The target is the bacterial phosphate regulon transcriptional regulatory protein PhoB.

Target sequence: MVYRGGKEILLNRHEFEILVYLASHPGWVRSKEQIYEAVWTEEVMDYENAVMWCISQLRKKLRNNPKRMPYIETVWGMGYKFNSGI

Starting antibody Fv (VH and VL, each numbered sequentially): VH: EVQLLESGGGLVQPGGSLRLSCAASGFTFSNFEMSWVRQAPGKGLEWVSSITNLGNLTYYADSVKGRFTISRDNSKNTLYLQMNSLRAEDTAVYYCARQPRPLISPEENQPVWGQGTTVTVSS VL: QAVLTQPASLSASPGASASLTCTLRSGINVGGYNIYWYQQKPGSPPQYLLRYLSFSKKQQGSGVPSRFSGSKDASANAGILLISGLQSEDEADYYCMIYYGDGYVFGGGTKLTVL

Backbone model:
């Protein structure tokens, strides 16, 4: 369960763990493979698509301020990072 | 060799508490998510709880939420389960289990279970 | 409604084959899940047999004979454990398992009797 501004945001386990993994070291770029290895407990058919889907859902669910940079940023050709907003 | 050795089981009254331990050896404990799984007498297997490799995230079956607490001490290679407000239906053999990881070598990427420790909740 | 359903019992003759099924609940597609199989004999902890996601993404447990194999039946929405060349020591309880929700879920188990 994740709360933001006193409101519950319903994340599944993979989405929640991706958020925690990225947010534990803001600004660090994590590849799809690093995210997969850190978050998934088992092998999946297509880990790149699984990670991309979870990131997409996280971005959709975490959007709350159009003036702020997104919490999850894509770094082209490298992966994803967490933006602390500062 | 990989070993998981549970301890701390016993006979306890309803409403009582018990703390289980699982000593791990033969692998890098801090690289793996760990779980507790239980089996009531004559019944099937039931997942109880899991804890991430660093210990920062915990997960529980609905049947034990608010009563059981999973924890780990990576410096001692030990997994714990604190069981409070015990009920008769918590009577089971409790197994410590190491979860596989998808990108680790095939030998390390297998489930590993201990021999179990028995908890009996009876008045 | 159970997430995984297994028949309670199955009987087969020595030397024959047994096909143990693990059916996923409607709305959960077997194709996306790694199906784990465990064997349990009386008085012993469960023993890991194998897991099956796809032909190219599968694993035989250490020391598990090759006569144990996994597959899936997409039309039945089920994982399959095939035991060929049945031997008397294969008489045991067999559990399937998937990672699901916050943790993982077991089937109710199948008692295999070798007659």
């Amino acid at each position: 369960m994740v709360y933001r501004g006193g409101k519950e945001i319903l994340l599944n386990r993979h989405e929640f763990e991706i958020l925690v993994y990225l947010a534990s070291h803001p600004g660090w770029v994590r590849s799809k493979e690093q995210i997969y290895e850190a978050v998934w407990t088992e092998e999946v058919m297509d880990y790149e698509n699984a990670v991309m889907w979870c990131i997409s859902q996280l971005r959709k669910k975490l959007r709350n301020n159009p003036k702020r940079m997104p919490y999850i940023e894509t770094v082209w050709g490298m992966g994803y990072k967490f933006n602390s907003g500062i | 060799e990989v070993q998981l050795l549970e301890s701390g089981g016993g006979l306890v009254q309803p409403g009582g508490s018990l703390r289980l331990s699982c000593a791990a050896s033969g692998f890098t404990f801090s690289n793996f998510e760990m779980s507790w799984v239980r089996q009531a007498p004559g019944k099937g297997l039931e997942w109880v709880s899991s804890i991430t490799n660093l210990g920062n995230l915990t997960y529980y079956a609905d049947s034990v939420k608010g009563r059981f607490t999973i924890s780990r001490d990576n410096s001692k290679n030990t997994l714990y389960l604190q069981m409070n407000s015990l009920r008769a239906e918590d009577t089971a053999v409790y197994y410590c289990a190491r979860q596989p990881r998808p990108l680790i070598s095939p030998e390390e990427n297998q489930p590993v279970w201990g021999q179990g420790t028995t908890v009996t909740v009876s008045s | 409604q159970a997430v995984l359903t297994q028949p309670a019992s199955l009987s087969a003759s020595p030397g024959a084959s047994a096909s143990l099924t693990c059916t996923l609940r409607s709305g959960i597609n077997v194709g996306g899940y790694n199906i784990y199989w465990y064997q349990q004999k009386p008085g012993s902890p469960p023993q890991y047999l194998l897991r099956y996601l796809s032909f190219s993404k599968k694993q035989q447990g250490s020391g598990v004979p090759s006569r144990f194999s996994g597959s899936k039946d997409a039309s039945a929405n089920a994982g399959i454990l095939l035991i060929s060349g049945l031997q008397s020591e294969d008489e045991a309880d067999y559990y399937c398992m998937i990672y699901y929700g916050d943790g993982y879920v077991f089937g109710g188990g199948t008692k295999l009797t070798v007659l």

All structures and changes in binding described here are computed predictions, and none has been confirmed by measurement.

## Mutant 1: VH Tyr59Phe

VH Tyr59, in CDR-H2, lies against target Arg13 and Glu17 and hydrogen-bonds to Glu17. What happens when it loses its hydroxyl?

Result: The edit is predicted to be roughly neutral and is not kept. Phe59 still touches Arg13 but no longer Glu17. Elsewhere, VH Glu33 gains contact with target Thr41, and the VL Asp102 backbone loses its hydrogen bond to Arg13. The hydroxyl appears dispensable.

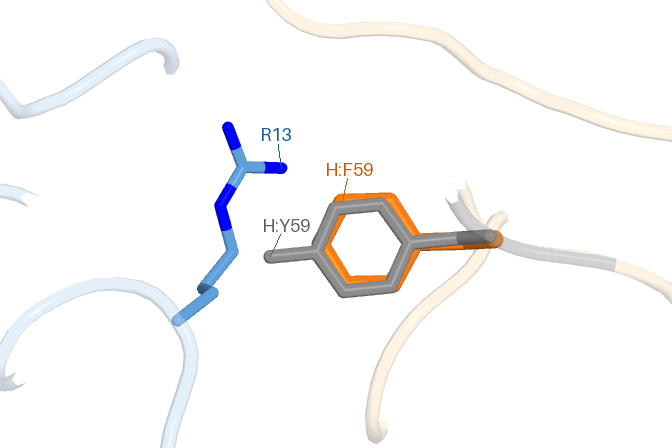
VH Tyr59Phe beside target Arg13, with the old side chain in gray, the new in orange and the target residue in blue. These views use one predicted model apiece and draw its polar contacts as dashes; the description keeps to bonds found in a majority of the models.

## Mutant 2: VH Glu33Asp

VH Glu33, in CDR-H1, forms a salt bridge with target Arg13 and sits near the like-charged target Glu17. How does a shorter acid fare?

Result: The modelled interface deteriorates sharply, and no reliable bound structure emerges. Aspartate keeps the charge but may not reach Arg13.

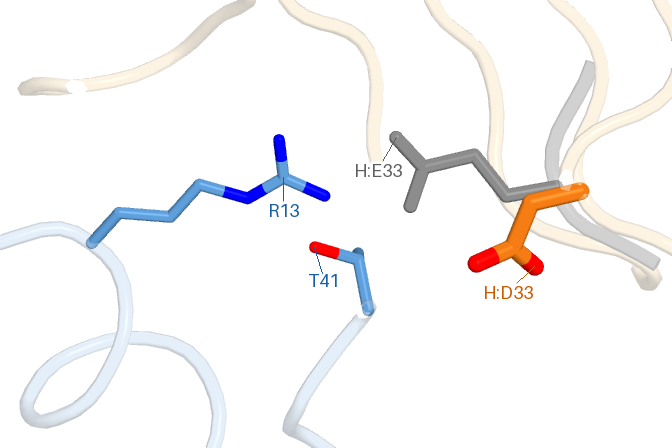
VH Glu33Asp overlaid on the earlier complex, with target Arg13 and Thr41.

## Mutant 3: VL Ser54Gly

VL Ser54, in CDR-L2, rests against target Met45. What follows from removing its side chain?

Result: The edit is predicted to impair binding, and the binder's placement becomes uncertain. Glycine may give up the Met45 contact and loosen the loop.

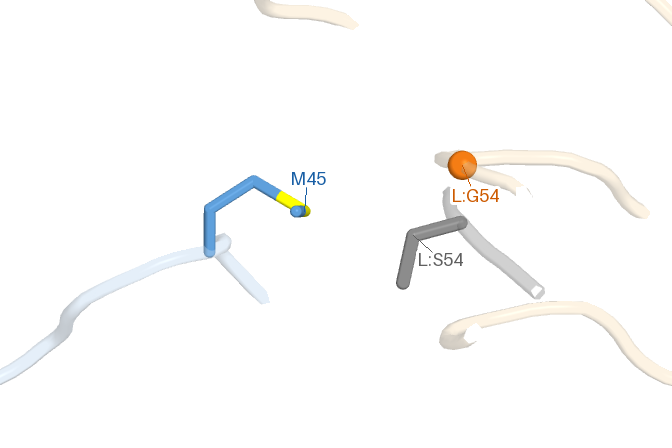
VL Ser54Gly with target Met45.

## Mutant 4: VL Lys57His

VL Lys57, in CDR-L2, contacts target Glu43 and Met45 and forms a salt bridge with Glu43. What does histidine do here?

Result: By the model, this mutant is far less likely to bind, and its contacts cannot be assigned reliably. Histidine is shorter and mostly uncharged at neutral pH, so it probably cannot sustain the salt bridge.

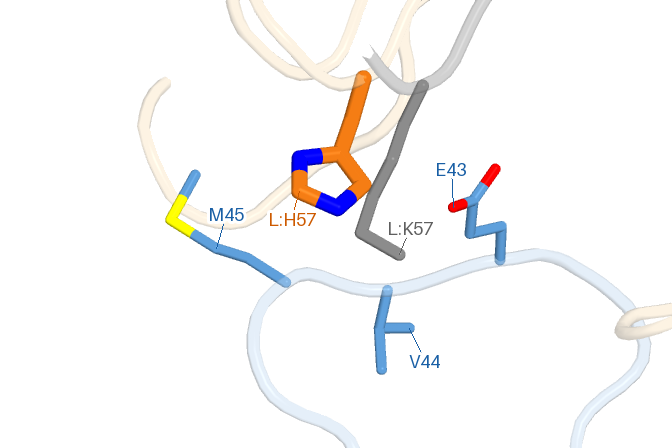
VL Lys57His with target Glu43, Val44 and Met45.

## Mutant 5: VL Asn34Val

VL Asn34, in CDR-L1, only grazes target Glu42 and Glu43. Does a branched, nonpolar replacement matter?

Result: The edit is predicted to be strongly deleterious, leaving no dependable model of the complex. Valine's side chain cannot donate hydrogen bonds, which may make it a poor neighbour for this acidic loop.

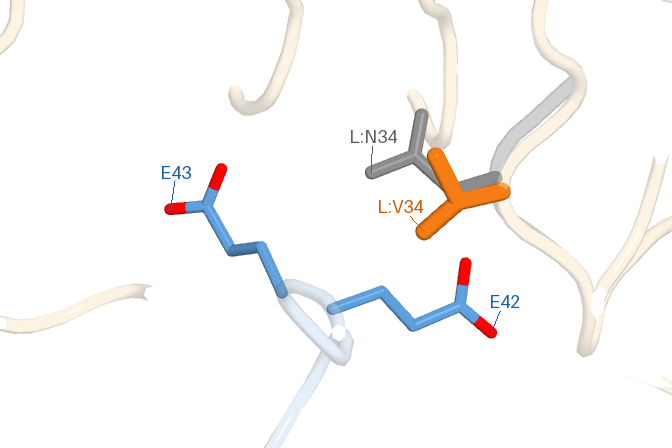
VL Asn34Val overlaid on the earlier complex, with target Glu42 and Glu43.

## Mutant 6: VH Asn53Lys

VH Asn53, in CDR-H2, has no consistent contact with the target. What comes of a longer, positively charged side chain?

Result: The modelled interface improves, and this mutant replaces the starting sequence as the best design so far. Lys53 forms a salt bridge with target Glu37 and a hydrogen bond to its backbone. Elsewhere, VH Glu33 meets target Thr41, while VL Asn34 settles against target Glu42 and hydrogen-bonds to the Glu43 backbone. Lysine's reach and charge probably account for the gain.

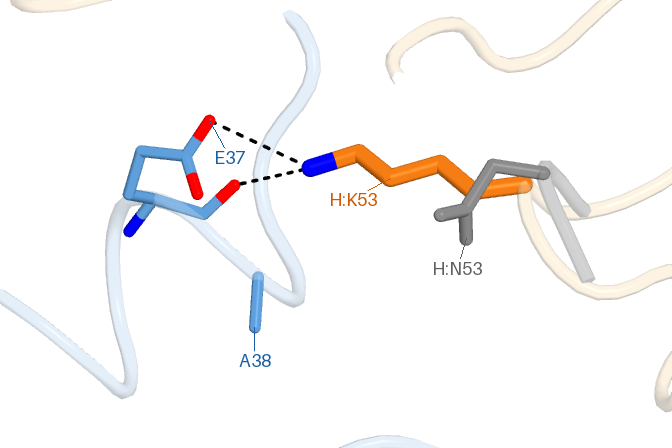
VH Asn53Lys with target Glu37 and Ala38.

## Mutant 7: VL Tyr104Trp

VL Tyr104, in CDR-L3, makes no lasting contact with the target. With VH Lys53 in place, what does a larger ring do?

Result: The edit is predicted to improve binding and is carried forward with VH Asn53Lys. Trp104 makes no lasting target contact either, so the contacts do not explain the gain.

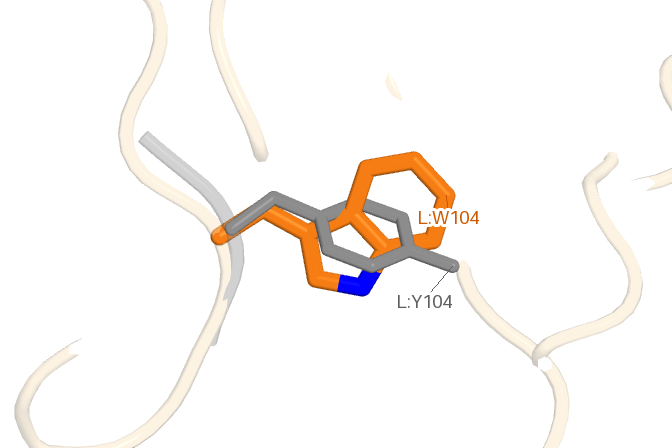
VL Tyr104Trp, with no target residue near enough to show.

## Mutant 8: VL Ser54Ile

VL Ser54 touches the hydrophobic target Met45. How does a bulkier, hydrophobic residue compare?

Result: The mutant is much less likely to bind than the best design so far, by the model, and cannot be placed with confidence. Isoleucine may crowd the site. Since glycine also fares worse than serine, a small side chain seems to fit best.

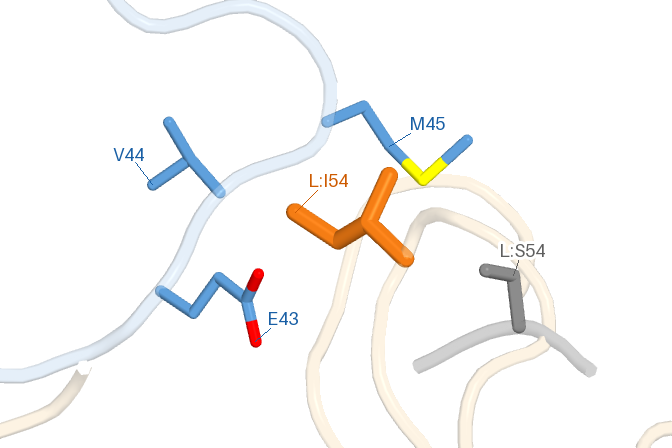
VL Ser54Ile overlaid on the earlier complex, with target Glu43, Val44 and Met45.

## Mutant 9: VL Leu53Asp

VL Leu53, in CDR-L2, nestles against target Val44 and Met45. What is the effect of an acid here?

Result: The edit is predicted to impair binding severely, and the bound arrangement is unresolved. Aspartate probably sacrifices hydrophobic packing while bringing negative charge near target Glu43.

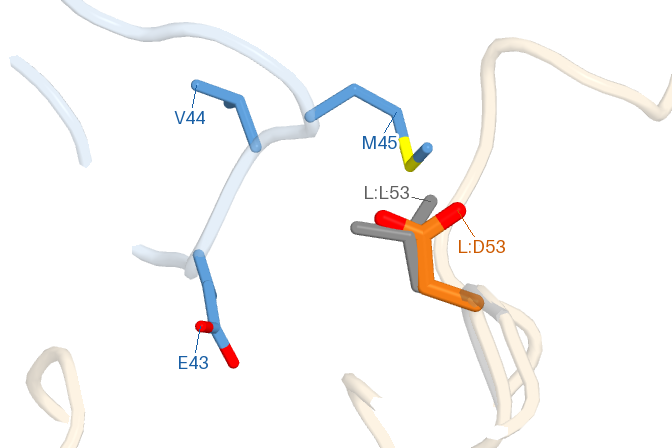
VL Leu53Asp overlaid on the earlier complex, with target Glu43, Val44 and Met45.

## Mutant 10: VL Lys57Asn

In the best design so far, VL Lys57 lies along target Glu43, Val44 and Met45 and pairs with the charge of Glu43. How does a short, neutral amide perform?

Result: The modelled interface deteriorates greatly. Asn57 only brushes Glu43 and Val44, and VL Arg51 also loses its salt bridge to Glu43. Both the length and the charge of lysine appear to matter.

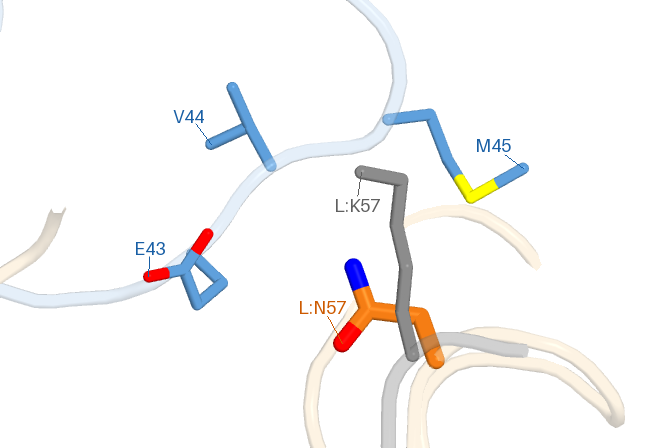
VL Lys57Asn with target Glu43, Val44 and Met45.

## Mutant 11: VL Gly101Thr

VL Gly101, in CDR-L3, makes glancing contact with target Arg13. What happens when it acquires a side chain?

Result: The edit is predicted to be deleterious. Thr101 has no consistent target contact. VH Arg101 loses its salt bridge with target Glu37, although VH Lys53 gains a hydrogen bond to the backbone of target Ala38. Threonine may alter the loop's shape and shift how the binder sits.

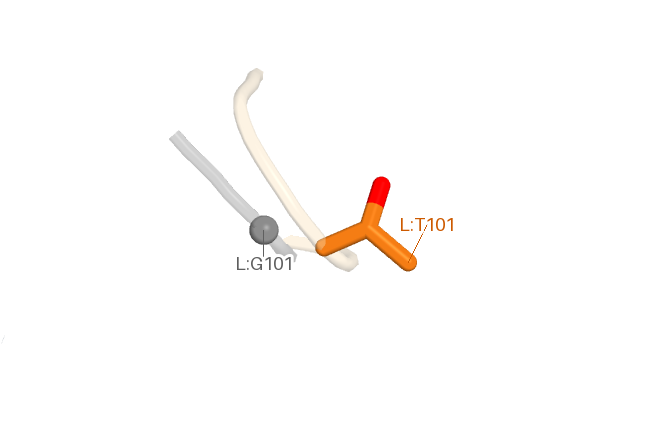
VL Gly101Thr, with no target residue close enough to draw.

## Mutant 12: VL Lys57His

VL Lys57 spans target Glu43 to Met45, with its salt bridge to Glu43. How does histidine fare now that VH Asn53Lys/VL Tyr104Trp are present?

Result: It is again predicted to impair binding, though by a smaller margin than in Mutant 4. His57 touches Glu43 and Met45 but lacks the salt bridge and the Val44 contact. Packing alone seems unable to replace the charge pair.

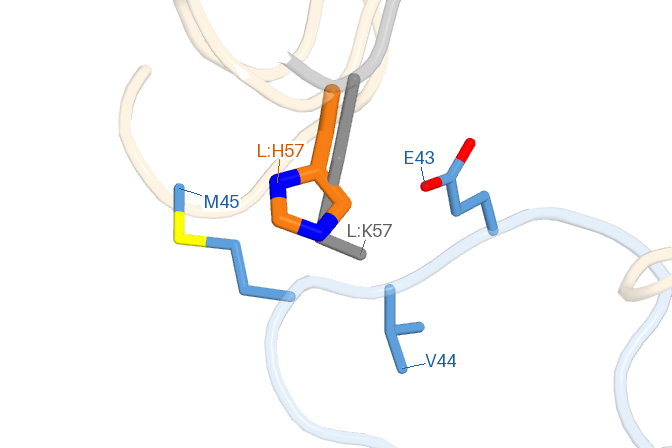
VL Lys57His beside target Glu43, Val44 and Met45.

## Mutant 13: VL Gly103Trp

VL Gly103, in CDR-L3, lightly touches target Arg13. What does a large aromatic residue do in its place?

Result: The modelled interface deteriorates. Trp103 finds no stable partner on the target. The hydrogen bond from VH Tyr59 to target Glu17 and the salt bridge from VH Arg101 to target Glu37 disappear. VH Glu33 is no longer near the like charge of Glu17, and VH Lys53 hydrogen-bonds to the target Ala38 backbone, but these changes apparently do not compensate. The added bulk may displace neighbouring loops.

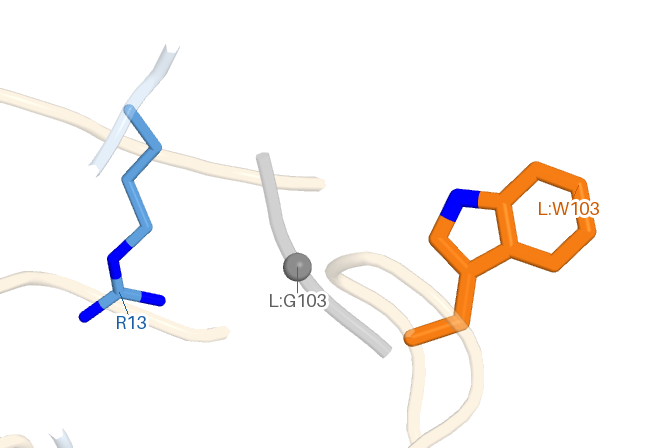
VL Gly103Trp with target Arg13.

## Mutant 14: VH Leu57Asp

VH Leu57, in CDR-H2, sits on a target helix at Phe16, Glu17 and Val20. How does aspartate suit that surface?

Result: By the model, the mutant is far less likely to bind, and no trustworthy complex is obtained. A carboxylate is probably a poor match for the hydrophobic Phe16 and Val20, and Glu17 may repel it.

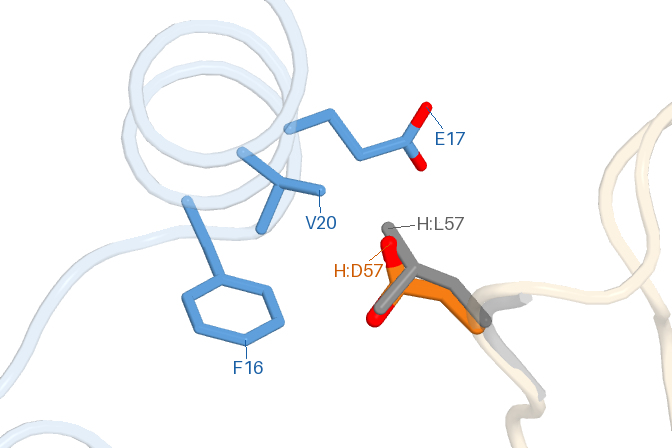
VH Leu57Asp overlaid on the earlier complex, with target Phe16, Glu17 and Val20.

## Mutant 15: VL Arg51Phe

VL Arg51, a framework residue, forms a salt bridge with target Glu43. What if an aromatic ring takes its place?

Result: The edit is predicted to be highly deleterious, with the binding geometry left uncertain. Phenylalanine cannot balance the charge of Glu43, which is the likely cause.

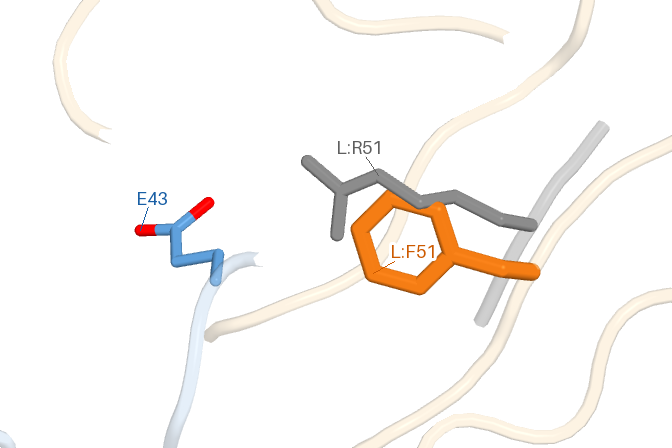
VL Arg51Phe with target Glu43.

## Mutant 16: VH Ile104Gly

VH Ile104, in CDR-H3, has no persistent contact with the target. What does removing its side chain do?

Result: The edit is predicted to be beneficial and is kept. Gly104 also lacks persistent target contact, so the contacts offer no explanation. Added flexibility in CDR-H3 is one possibility.

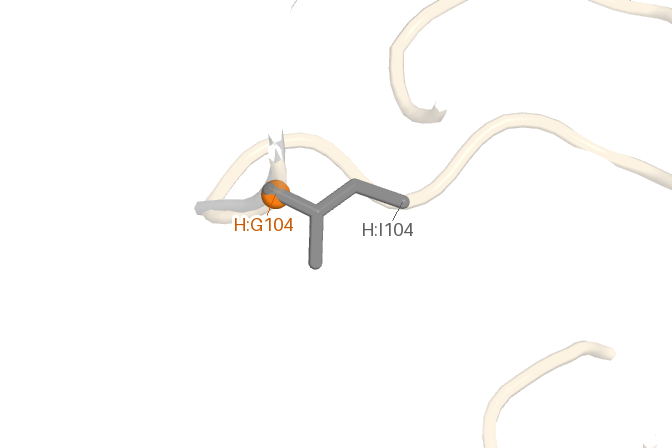
VH Ile104Gly, with no target residue near enough to show.

## The overall best design

The best design carries VH Asn53Lys/VH Ile104Gly/VL Tyr104Trp. By the model, it is far more likely to bind than the starting design, and its interface is predicted with moderate confidence.

Final sequence: VH: EVQLLESGGGLVQPGGSLRLSCAASGFTFSNFEMSWVRQAPGKGLEWVSSITKLGNLTYYADSVKGRFTISRDNSKNTLYLQMNSLRAEDTAVYYCARQPRPLGSPEENQPVWGQGTTVTVSS VL: QAVLTQPASLSASPGASASLTCTLRSGINVGGYNIYWYQQKPGSPPQYLLRYLSFSKKQQGSGVPSRFSGSKDASANAGILLISGLQSEDEADYYCMIYYGDGWVFGGGTKLTVL

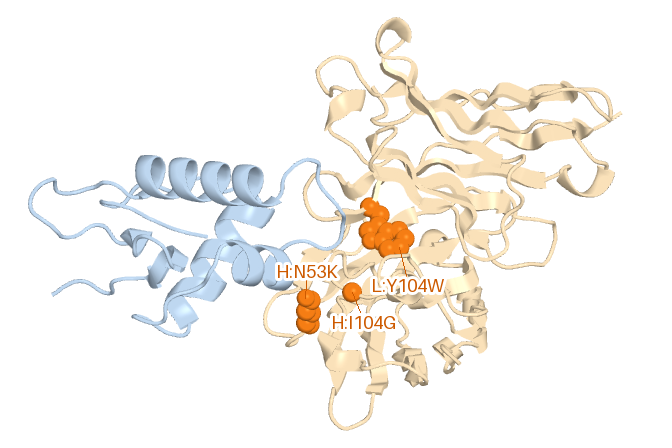
The final complex, with the target in pale blue, the binder in pale orange and the edits VH Asn53Lys/VH Ile104Gly/VL Tyr104Trp as orange spheres.

## What this target wants from a binder

The predictions favor long, positive side chains facing the target's glutamates: VH Lys53 and Arg101 at target Glu37, and VL Arg51 and Lys57 at target Glu43. Target Arg13 calls for the opposite charge, supplied by VH Glu33, where glutamate is preferred to aspartate. Polar residues add hydrogen bonds, from VL Asn34 and Tyr36 to target Glu42 and from VH Gln99 to target Thr41.

Hydrophobic side chains are favored at VH Leu57, against target Phe16, and VL Leu53, against target Val44 and Met45. VH Pro102 and Leu103 cover the surface around target Tyr36, though no mutant tests them. At VH position 59, either tyrosine or phenylalanine serves beside target Arg13. VH Gly104 and VL Trp104 are preferred without consistently touching the target.

The predictions argue against acids in place of VH Leu57 or VL Leu53, shortening or neutralizing the salt-bridge partners, and valine in place of VL Asn34. They also favor keeping serine at VL position 54 and avoiding added bulk at VL Gly101 and Gly103.